A nanobody against a DUF2203 protein: mutations at the binding loops

The target is the DUF2203 domain-containing protein from Actinomycetes bacterium.

Target sequence: MTDERLFTIAEANAELDELRGRLPRLREARQRLIDTSERITSAVEVDGGGVEGSDWFRAQESLKAELLWLADRGILLRDPETGLIDFPAERDGMRVFLCWQLGEDEVAWYHDEQTGFSGRKPV
Starting nanobody sequence: QVQLQESGGGLVQAGGSLRLSCAASERTSRLYAMGWFRQAPGREREFLAQIRLSDGSTYYAESVKDRTTISRDNAKNTVYLEMNNLNADDTGIYFCAADTVPLGGLPNFFLYWGQGTQVTVSS

Folding the sequences together gives this model.
Amino acid sequence: MTDERLFTIAEANAELDELRGRLPRLREARQRLIDTSERITSAVEVDGGGVEGSDWFRAQESLKAELLWLADRGILLRDPETGLIDFPAERDGMRVFLCWQLGEDEVAWYHDEQTGFSGRKPV
Amino acid sequence: QVQLQESGGGLVQAGGSLRLSCAASERTSRLYAMGWFRQAPGREREFLAQIRLSDGSTYYAESVKDRTTISRDNAKNTVYLEMNNLNADDTGIYFCAADTVPLGGLPNFFLYWGQGTQVTVSS
Repeated sequence: MTDERLFTIAEANAELDELRGRLPRLREARQRLIDTSERITSAVEVDGGGVEGSDWFRAQESLKAELLWLADRGILLRDPETGLIDFPAERDGMRVFLCWQLGEDEVAWYHDEQTGFSGRKPV
Repeated sequence: QVQLQESGGGLVQAGGSLRLSCAASERTSRLYAMGWFRQAPGREREFLAQIRLSDGSTYYAESVKDRTTISRDNAKNTVYLEMNNLNADDTGIYFCAADTVPLGGLPNFFLYWGQGTQVTVSS
């Protein structure tokens, strides 16, 4: 539908400060939902009363907001625990992903669609 | 943004079968999992089945697992839901859903949803 955004290395690096703020929040929101869901998994429904229900709702809204922010910018989150990010890009006429993980300095790696993180190469 | 389009709904006789399709607008490399839900009037949305797109692993709601199959066609970015031995309680709107991120522990959390397709089971 919307054309896929392709990033240059400079464009990807420009997103990193925002990602350093957002990815920890996303991880925390996801973890809070997991913890709450484990207490109620057999019930299927979250009890909406009290403080616990309000916290669950806020975590759900936070997680949605962060995921939608990434999607709106064309940034792919591959692993919410490690903060593994792919930026769609083009290299020598071929579609690749610029690869960055939370805690790394600048974007320094890429991989093609088939090899993924384990096959990433220096830019 | 992922757009999902369900098809295959309509009127089905009790004892019959349904086969629904859900086509995704994005490459399967940008999706993690897809699933199916349904909602009868005045009731909450009910999980039915999901499939992980990387390895084909499936998970089913206990209430329907003996008569339900979820499957995929990665070349078409499409998942299917087959359900046999339908009865009046199967009447409702059936929704396709998708995630772009492995959100383990949150089986009812999906970021993207289709508009739904009506299935009506005549007695």

All the structures and binding effects described here are computed by a structure prediction model; none has been measured in a laboratory.

1. We begin with the starting nanobody as the parent, numbering residues straight along the chain. The first mutation is Leu111 to Trp, near the end of the binder's CDR3 loop, and it is predicted to weaken binding. It trades a mid-sized greasy side chain for a much larger aromatic one. Neither the parent nor the variant gives a pose firm enough to trust, so we can't say what either side chain does at the interface, and the contacts leave the result unexplained. The parent keeps Leu111.

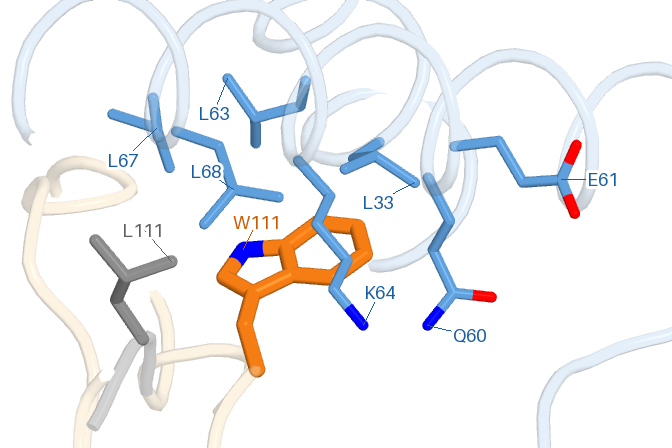
Close-up of Leu111 to Trp, with the old side chain in gray, the new one in orange and target residues, including Leu63, Lys64, Leu67 and Leu68, in blue. Throughout, dashed lines are the polar contacts of just the one model drawn; the text counts only contacts that most of the models share.

2. Now we move to CDR1, with Thr28 to Tyr. Predicted binding is stronger, by a clear margin. A small polar side chain gives way to a large aromatic one, yet in the model Tyr28 makes no lasting contact with the target. Any benefit would therefore have to be indirect, and the contacts don't show how it arises. Tyr28 is carried forward, and this variant becomes the new parent.

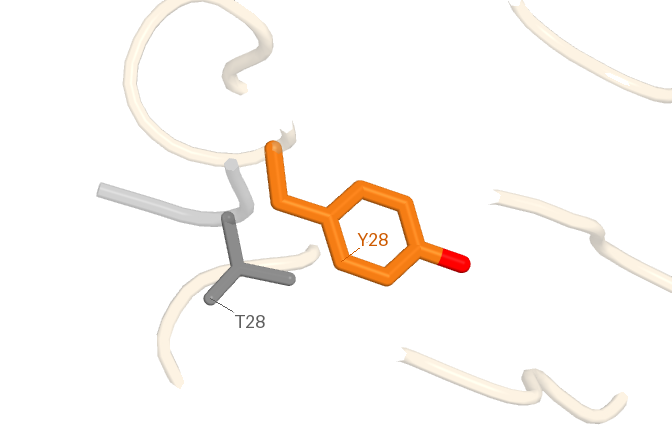
Close-up of Thr28 to Tyr, with no target residue close enough to be drawn.

3. Back in CDR3, the next variant carries Leu106 to Gly, and it is computed to be unfavorable. In the parent, Leu106 rests against Leu33 and Ile34 of the target, a greasy side chain against two others. Glycine has no side chain to offer, and residue 106 no longer holds any steady contact. The binder also settles into a different pose. A likely reason is the lost greasy contact, though the changed pose makes it hard to isolate. Leu106 stays in the parent.

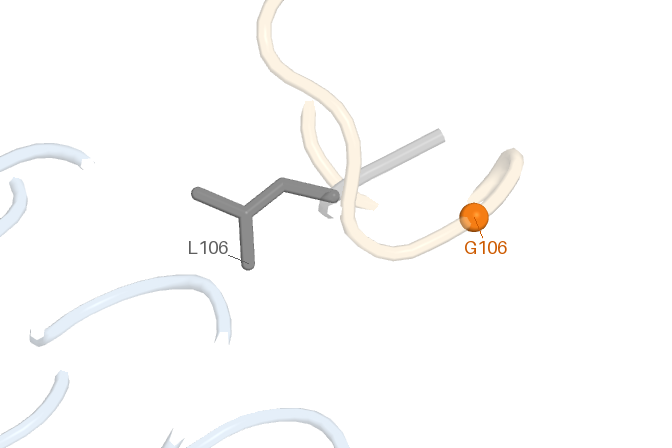
Close-up of Leu106 to Gly, with the old binder laid onto the new pose and no target residue close enough to be drawn.

4. What happens at the last position of this stretch, with Tyr112 to Val? Binding is predicted to weaken, and by a lot. The surprise is how little Tyr112 seems to do in the parent: it only grazes the target's Leu68 and Ala71. With valine, which is smaller and has no ring, the model no longer settles on a trustworthy pose. So light a contact doesn't by itself account for so large a loss, and the contacts take us no further. The parent keeps Tyr112.

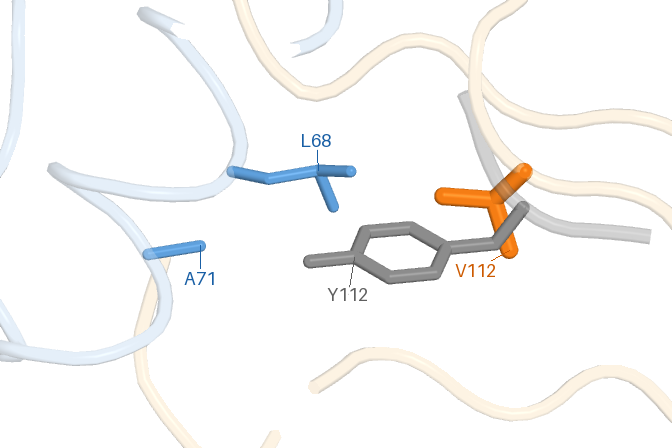
Close-up of Tyr112 to Val, with the target's Leu68 and Ala71 drawn.

5. At the start of CDR3 we try Asp99 to Leu, and this one is computed to be favorable. The mutation replaces a negative charge with a greasy side chain, but residue 99 has no steady contact with the target before or after. The changes appear elsewhere in the loop: the binder's Phe109 gains a contact with the target's Leu33, while the binder's Val101 loses one with Pro80. That is one gain and one loss, so the contacts don't settle why the variant does better. Leu99 joins Tyr28 in the new parent.

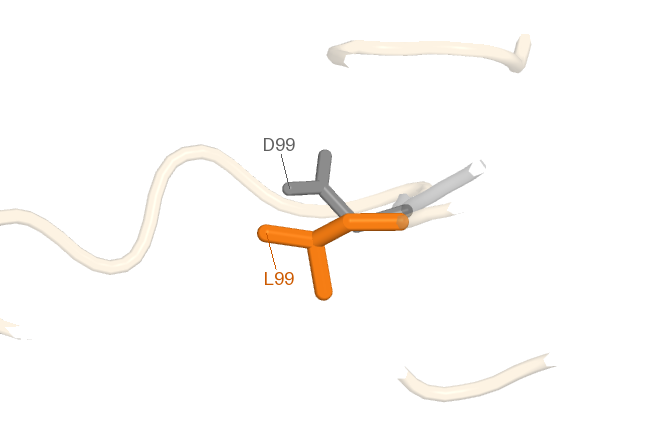
Close-up of Asp99 to Leu, with no target residue close enough to be drawn.

6. Next comes Phe109 to Glu, and predicted binding is far weaker. In the parent, Phe109 lies across a broad patch of the target: Leu33, Gln60, Leu63, Lys64 and Leu67. Glutamate gives that up and forms a salt bridge with the target's Arg30 instead. The pose shifts too. Binder residues Pro102 and Leu103 pick up contacts with Pro80, and Leu103 also touches Arg30, but it loses its backbone hydrogen bond to Arg30 and its contact with Leu67. The binder's own Arg30 also lets go of the target's Glu4. One inference is that a single salt bridge can't replace the wide contact of an aromatic ring. Phe109 stays.

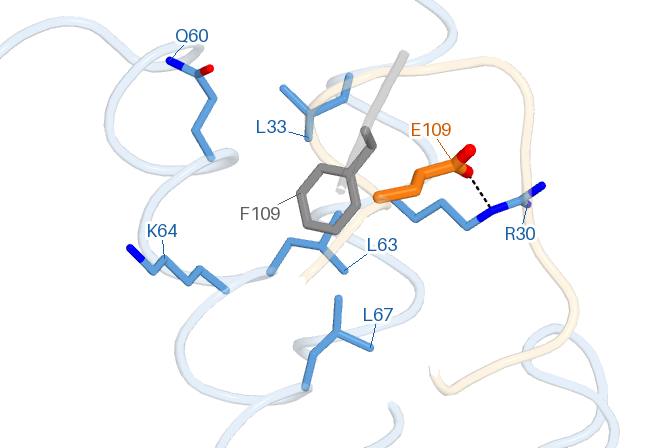
Close-up of Phe109 to Glu, with target residues including Arg30, Leu33, Leu63, Lys64 and Leu67 drawn.

7. We return to CDR1 for Arg27 to His, where predicted binding is about the same. The parent's Arg27 makes a hydrogen bond to the backbone of the target's Met1 and rests against that residue, but it also sits near the target's Arg95, another positive charge. His27 has no steady contact at all, and the binder's Arg30 loses its contact with the target's Glu4. Perhaps the lost contacts and the relief from the neighboring like charge roughly cancel. With no gain to carry forward, the parent keeps Arg27.

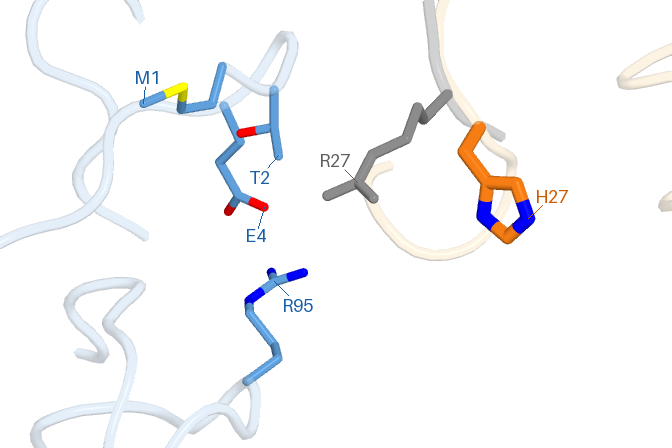
Close-up of Arg27 to His, with the target's Met1, Thr2, Glu4 and Arg95 drawn.

8. Phe109 is up again, this time as Phe109 to Asp, and the mutation is predicted to weaken binding severely. Aspartate is small and negatively charged. It leaves the whole patch around Leu33, Leu63 and Leu67, and in a different pose it lies against the target's Arg39. The likely problem is that a short, charged side chain can't cover the greasy surface that the ring covered. The parent is unchanged.

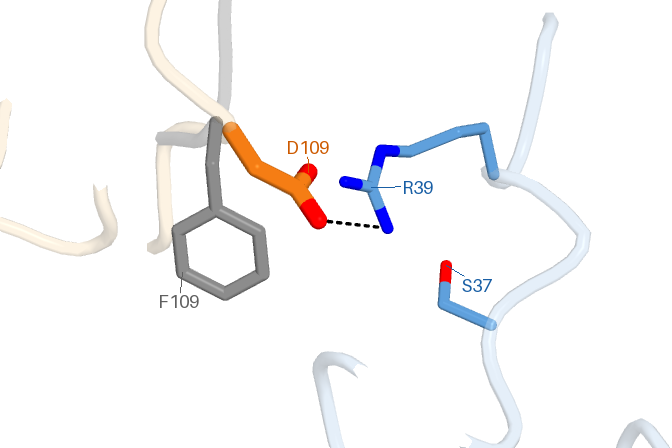
Close-up of Phe109 to Asp, with the old binder laid onto the new pose and the target's Ser37 and Arg39 drawn.

9. So is greasiness alone enough at this position? Phe109 to Leu puts the question, and predicted binding is again much weaker. Leucine carries no charge and should be at home beside the target's Leu33, Leu63 and Leu67, yet the model finds no pose it can stand behind. Leucine is smaller than phenylalanine and lacks the flat ring, so size or aromatic character may be what is missing. Without a reliable pose, that remains a guess. Phe109 stays in the parent.

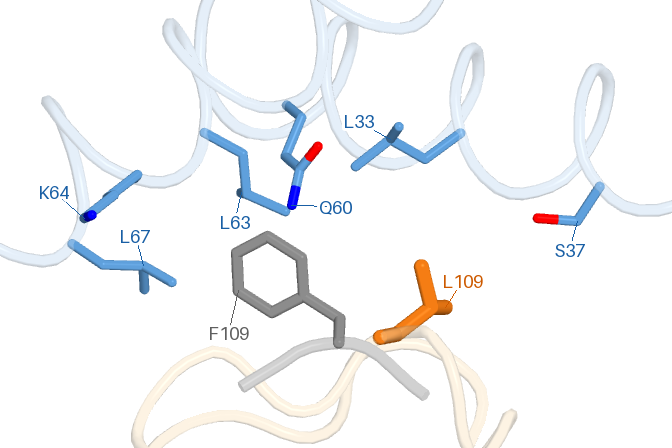
Close-up of Phe109 to Leu, with target residues including Leu33, Gln60, Leu63, Lys64 and Leu67 drawn.

10. Leu106 to Glu is computed to be strongly unfavorable. In the current parent, Leu106 touches the target's Arg30 as well as Leu33 and Ile34. One might hope that a negative charge would find Arg30, but Glu106 holds no steady contact, and the binder adopts a different pose. A plausible reading is that a charged side chain is a poor match for Leu33 and Ile34. The parent keeps Leu106.

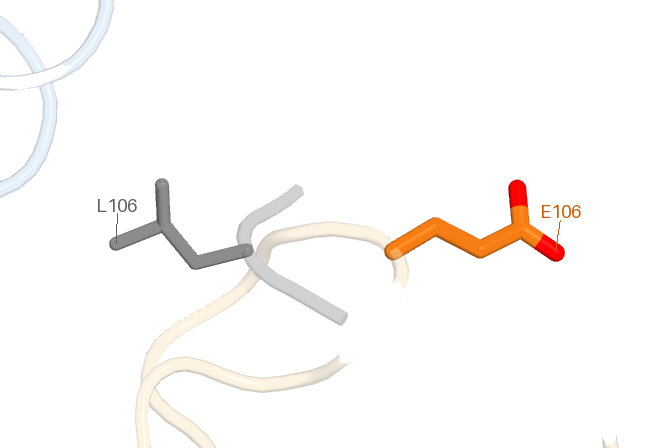
Close-up of Leu106 to Glu, with the old binder laid onto the new pose and no target residue close enough to be drawn.

11. In the middle of CDR3, we make Leu103 to Asn. Predicted binding drops sharply. Leu103 does two jobs in the parent: its backbone hydrogen-bonds to the target's Arg30, and its side chain rests against Leu67. Asparagine is close to leucine in size but polar, so it probably suits Leu67 less well. The variant yields no trustworthy pose, so we can't tell whether the backbone bond survives. Leu103 remains.

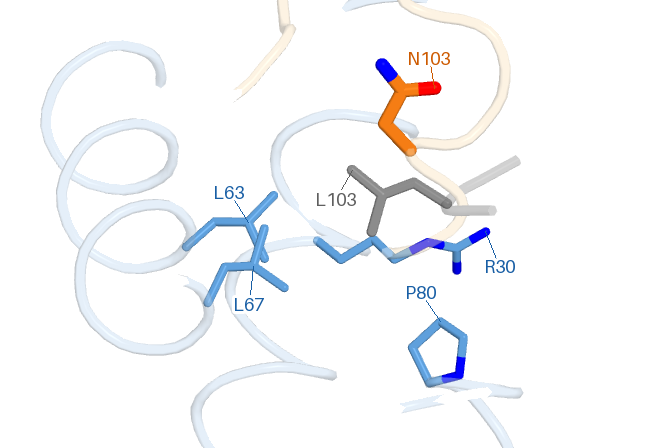
Close-up of Leu103 to Asn, with the target's Arg30, Leu63, Leu67 and Pro80 drawn.

12. We come back to the position where we began, now with Leu111 to Ala, and the variant is predicted to bind less well. This time the parent's contacts can be read: Leu111 sits against the target's Lys64, Leu67 and Leu68. Alanine is also greasy but much shorter, and it only brushes Lys64 and Leu67. The simplest inference is lost contact area. Leu111 stays.

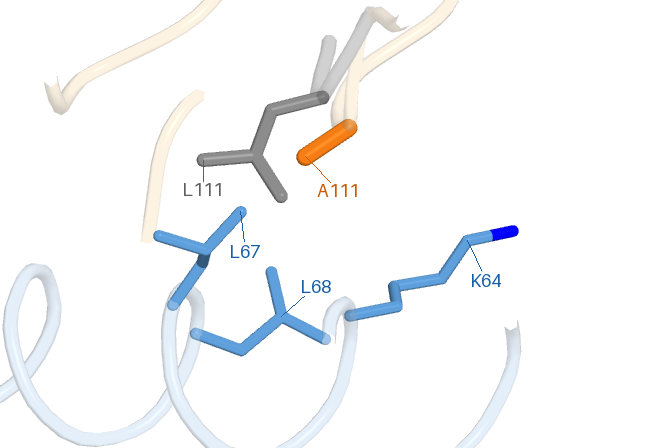
Close-up of Leu111 to Ala, with the target's Lys64, Leu67 and Leu68 drawn.

13. Arg27 to Tyr is computed to be favorable. Tyr27 gives up arginine's hydrogen bond and contact with the target's Met1, and rests against Asp3 instead. Elsewhere there are costs: the binder's Glu26 now sits near Asp3, negative beside negative, and the binder's Arg30 loses its contact with Glu4. Histidine also removed arginine from the neighborhood of Arg95 without any gain, so relief from that like charge is probably not the whole story. The new contact made by the larger tyrosine may be what helps. Tyr27 is carried forward, alongside Tyr28 and Leu99.

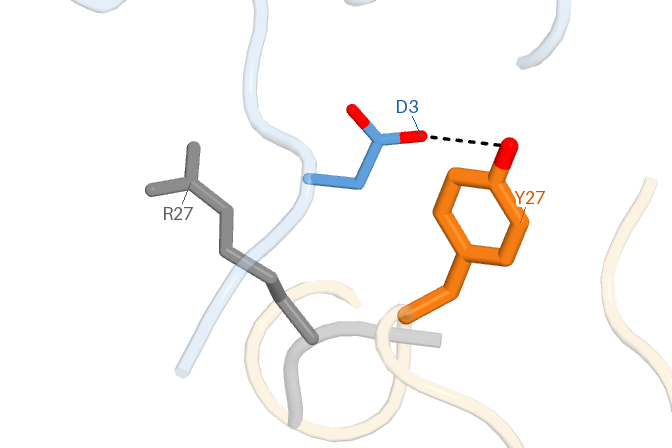
Close-up of Arg27 to Tyr, with the old binder laid onto the new pose and the target's Asp3 drawn.

14. If leucine works at 106, would a larger greasy side chain do more? With Leu106 to Phe, predicted binding is far weaker. Phe106 loses leucine's contacts with the target's Arg30, Leu33 and Ile34 and finds no steady replacement. The binder's Gly104 also loses its backbone hydrogen bond to Arg30, while Glu26 is no longer crowded against Asp3. The ring may simply be too bulky for the place leucine occupies. The parent keeps Leu106.

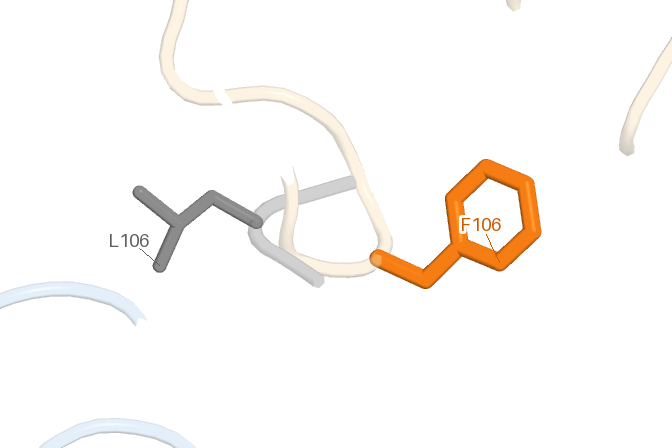
Close-up of Leu106 to Phe, with the old binder laid onto the new pose and no target residue close enough to be drawn.

15. Phe109 to Lys is predicted to weaken binding by a wide margin. The parent's Phe109 rests against Leu63, Lys64 and Leu67 of the target. Lys109 lies against Ser37 instead, in a shifted pose. The backbone hydrogen bonds from the binder's Leu103 and Gly104 to the target's Arg30 disappear, although Pro102 gains one there, and Leu103 trades Leu67 for Arg30 and Leu33. A positive charge is an unlikely partner for a patch made of two leucines and a lysine. Phe109 stays, and so does the parent.

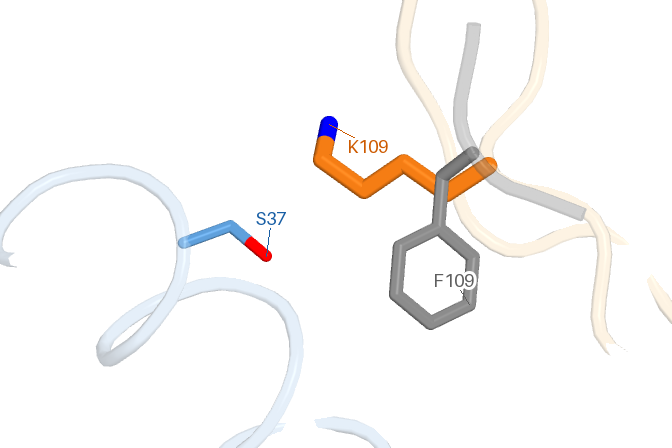
Close-up of Phe109 to Lys, with the old binder laid onto the new pose and the target's Ser37 drawn.

The best design overall is therefore the variant from paragraph 13, which carries Arg27 to Tyr, Thr28 to Tyr and Asp99 to Leu. It is predicted to bind far better than the starting nanobody, and the model has moderate confidence in its interface.

Final nanobody sequence: QVQLQESGGGLVQAGGSLRLSCAASEYYSRLYAMGWFRQAPGREREFLAQIRLSDGSTYYAESVKDRTTISRDNAKNTVYLEMNNLNADDTGIYFCAALTVPLGGLPNFFLYWGQGTQVTVSS

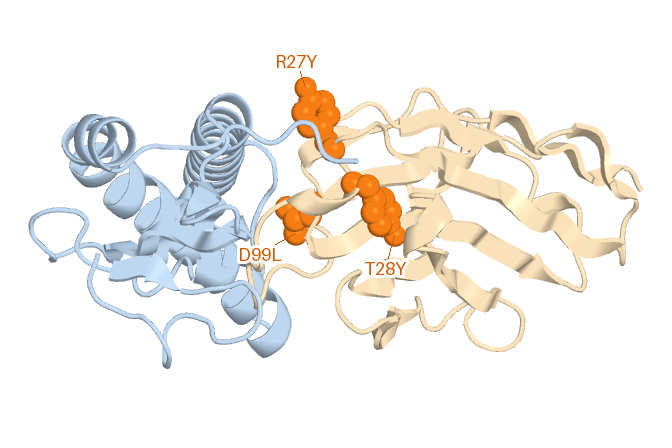
The whole final complex, with the target in pale blue, the nanobody in pale orange and the side chains that differ from the start shown as orange spheres.

What does this target want from a binder? The predictions favor a CDR3 loop that lays greasy side chains over the target's Leu33, Ile34, Leu63, Leu67 and Leu68, with Arg30 and Lys64 close by. Position 109 wants phenylalanine: glutamate, aspartate, lysine and even leucine all fare far worse, so neither charge nor greasiness alone will do. Position 106 wants leucine. Glycine offers too little, glutamate brings an unsuitable charge, and phenylalanine may be too large.

Position 103 favors leucine over asparagine, and its backbone, like that of Gly104, also hydrogen-bonds to the target's Arg30. Position 111 favors leucine over alanine, and over tryptophan too, though that comparison comes from the start, where no pose could be trusted. Position 112 favors tyrosine over valine, for reasons its light contacts don't reveal.

In CDR1, tyrosine at 27 is favored over arginine and histidine, perhaps through its contact with the target's Asp3. Tyr28 and Leu99 also help in the predictions, but neither touches the target steadily, so they teach less about its surface. What the predictions advise against is putting charge at 106 or 109, even with the target's Arg30 nearby to tempt an acidic side chain, and trimming the large side chains that cover the leucine patch.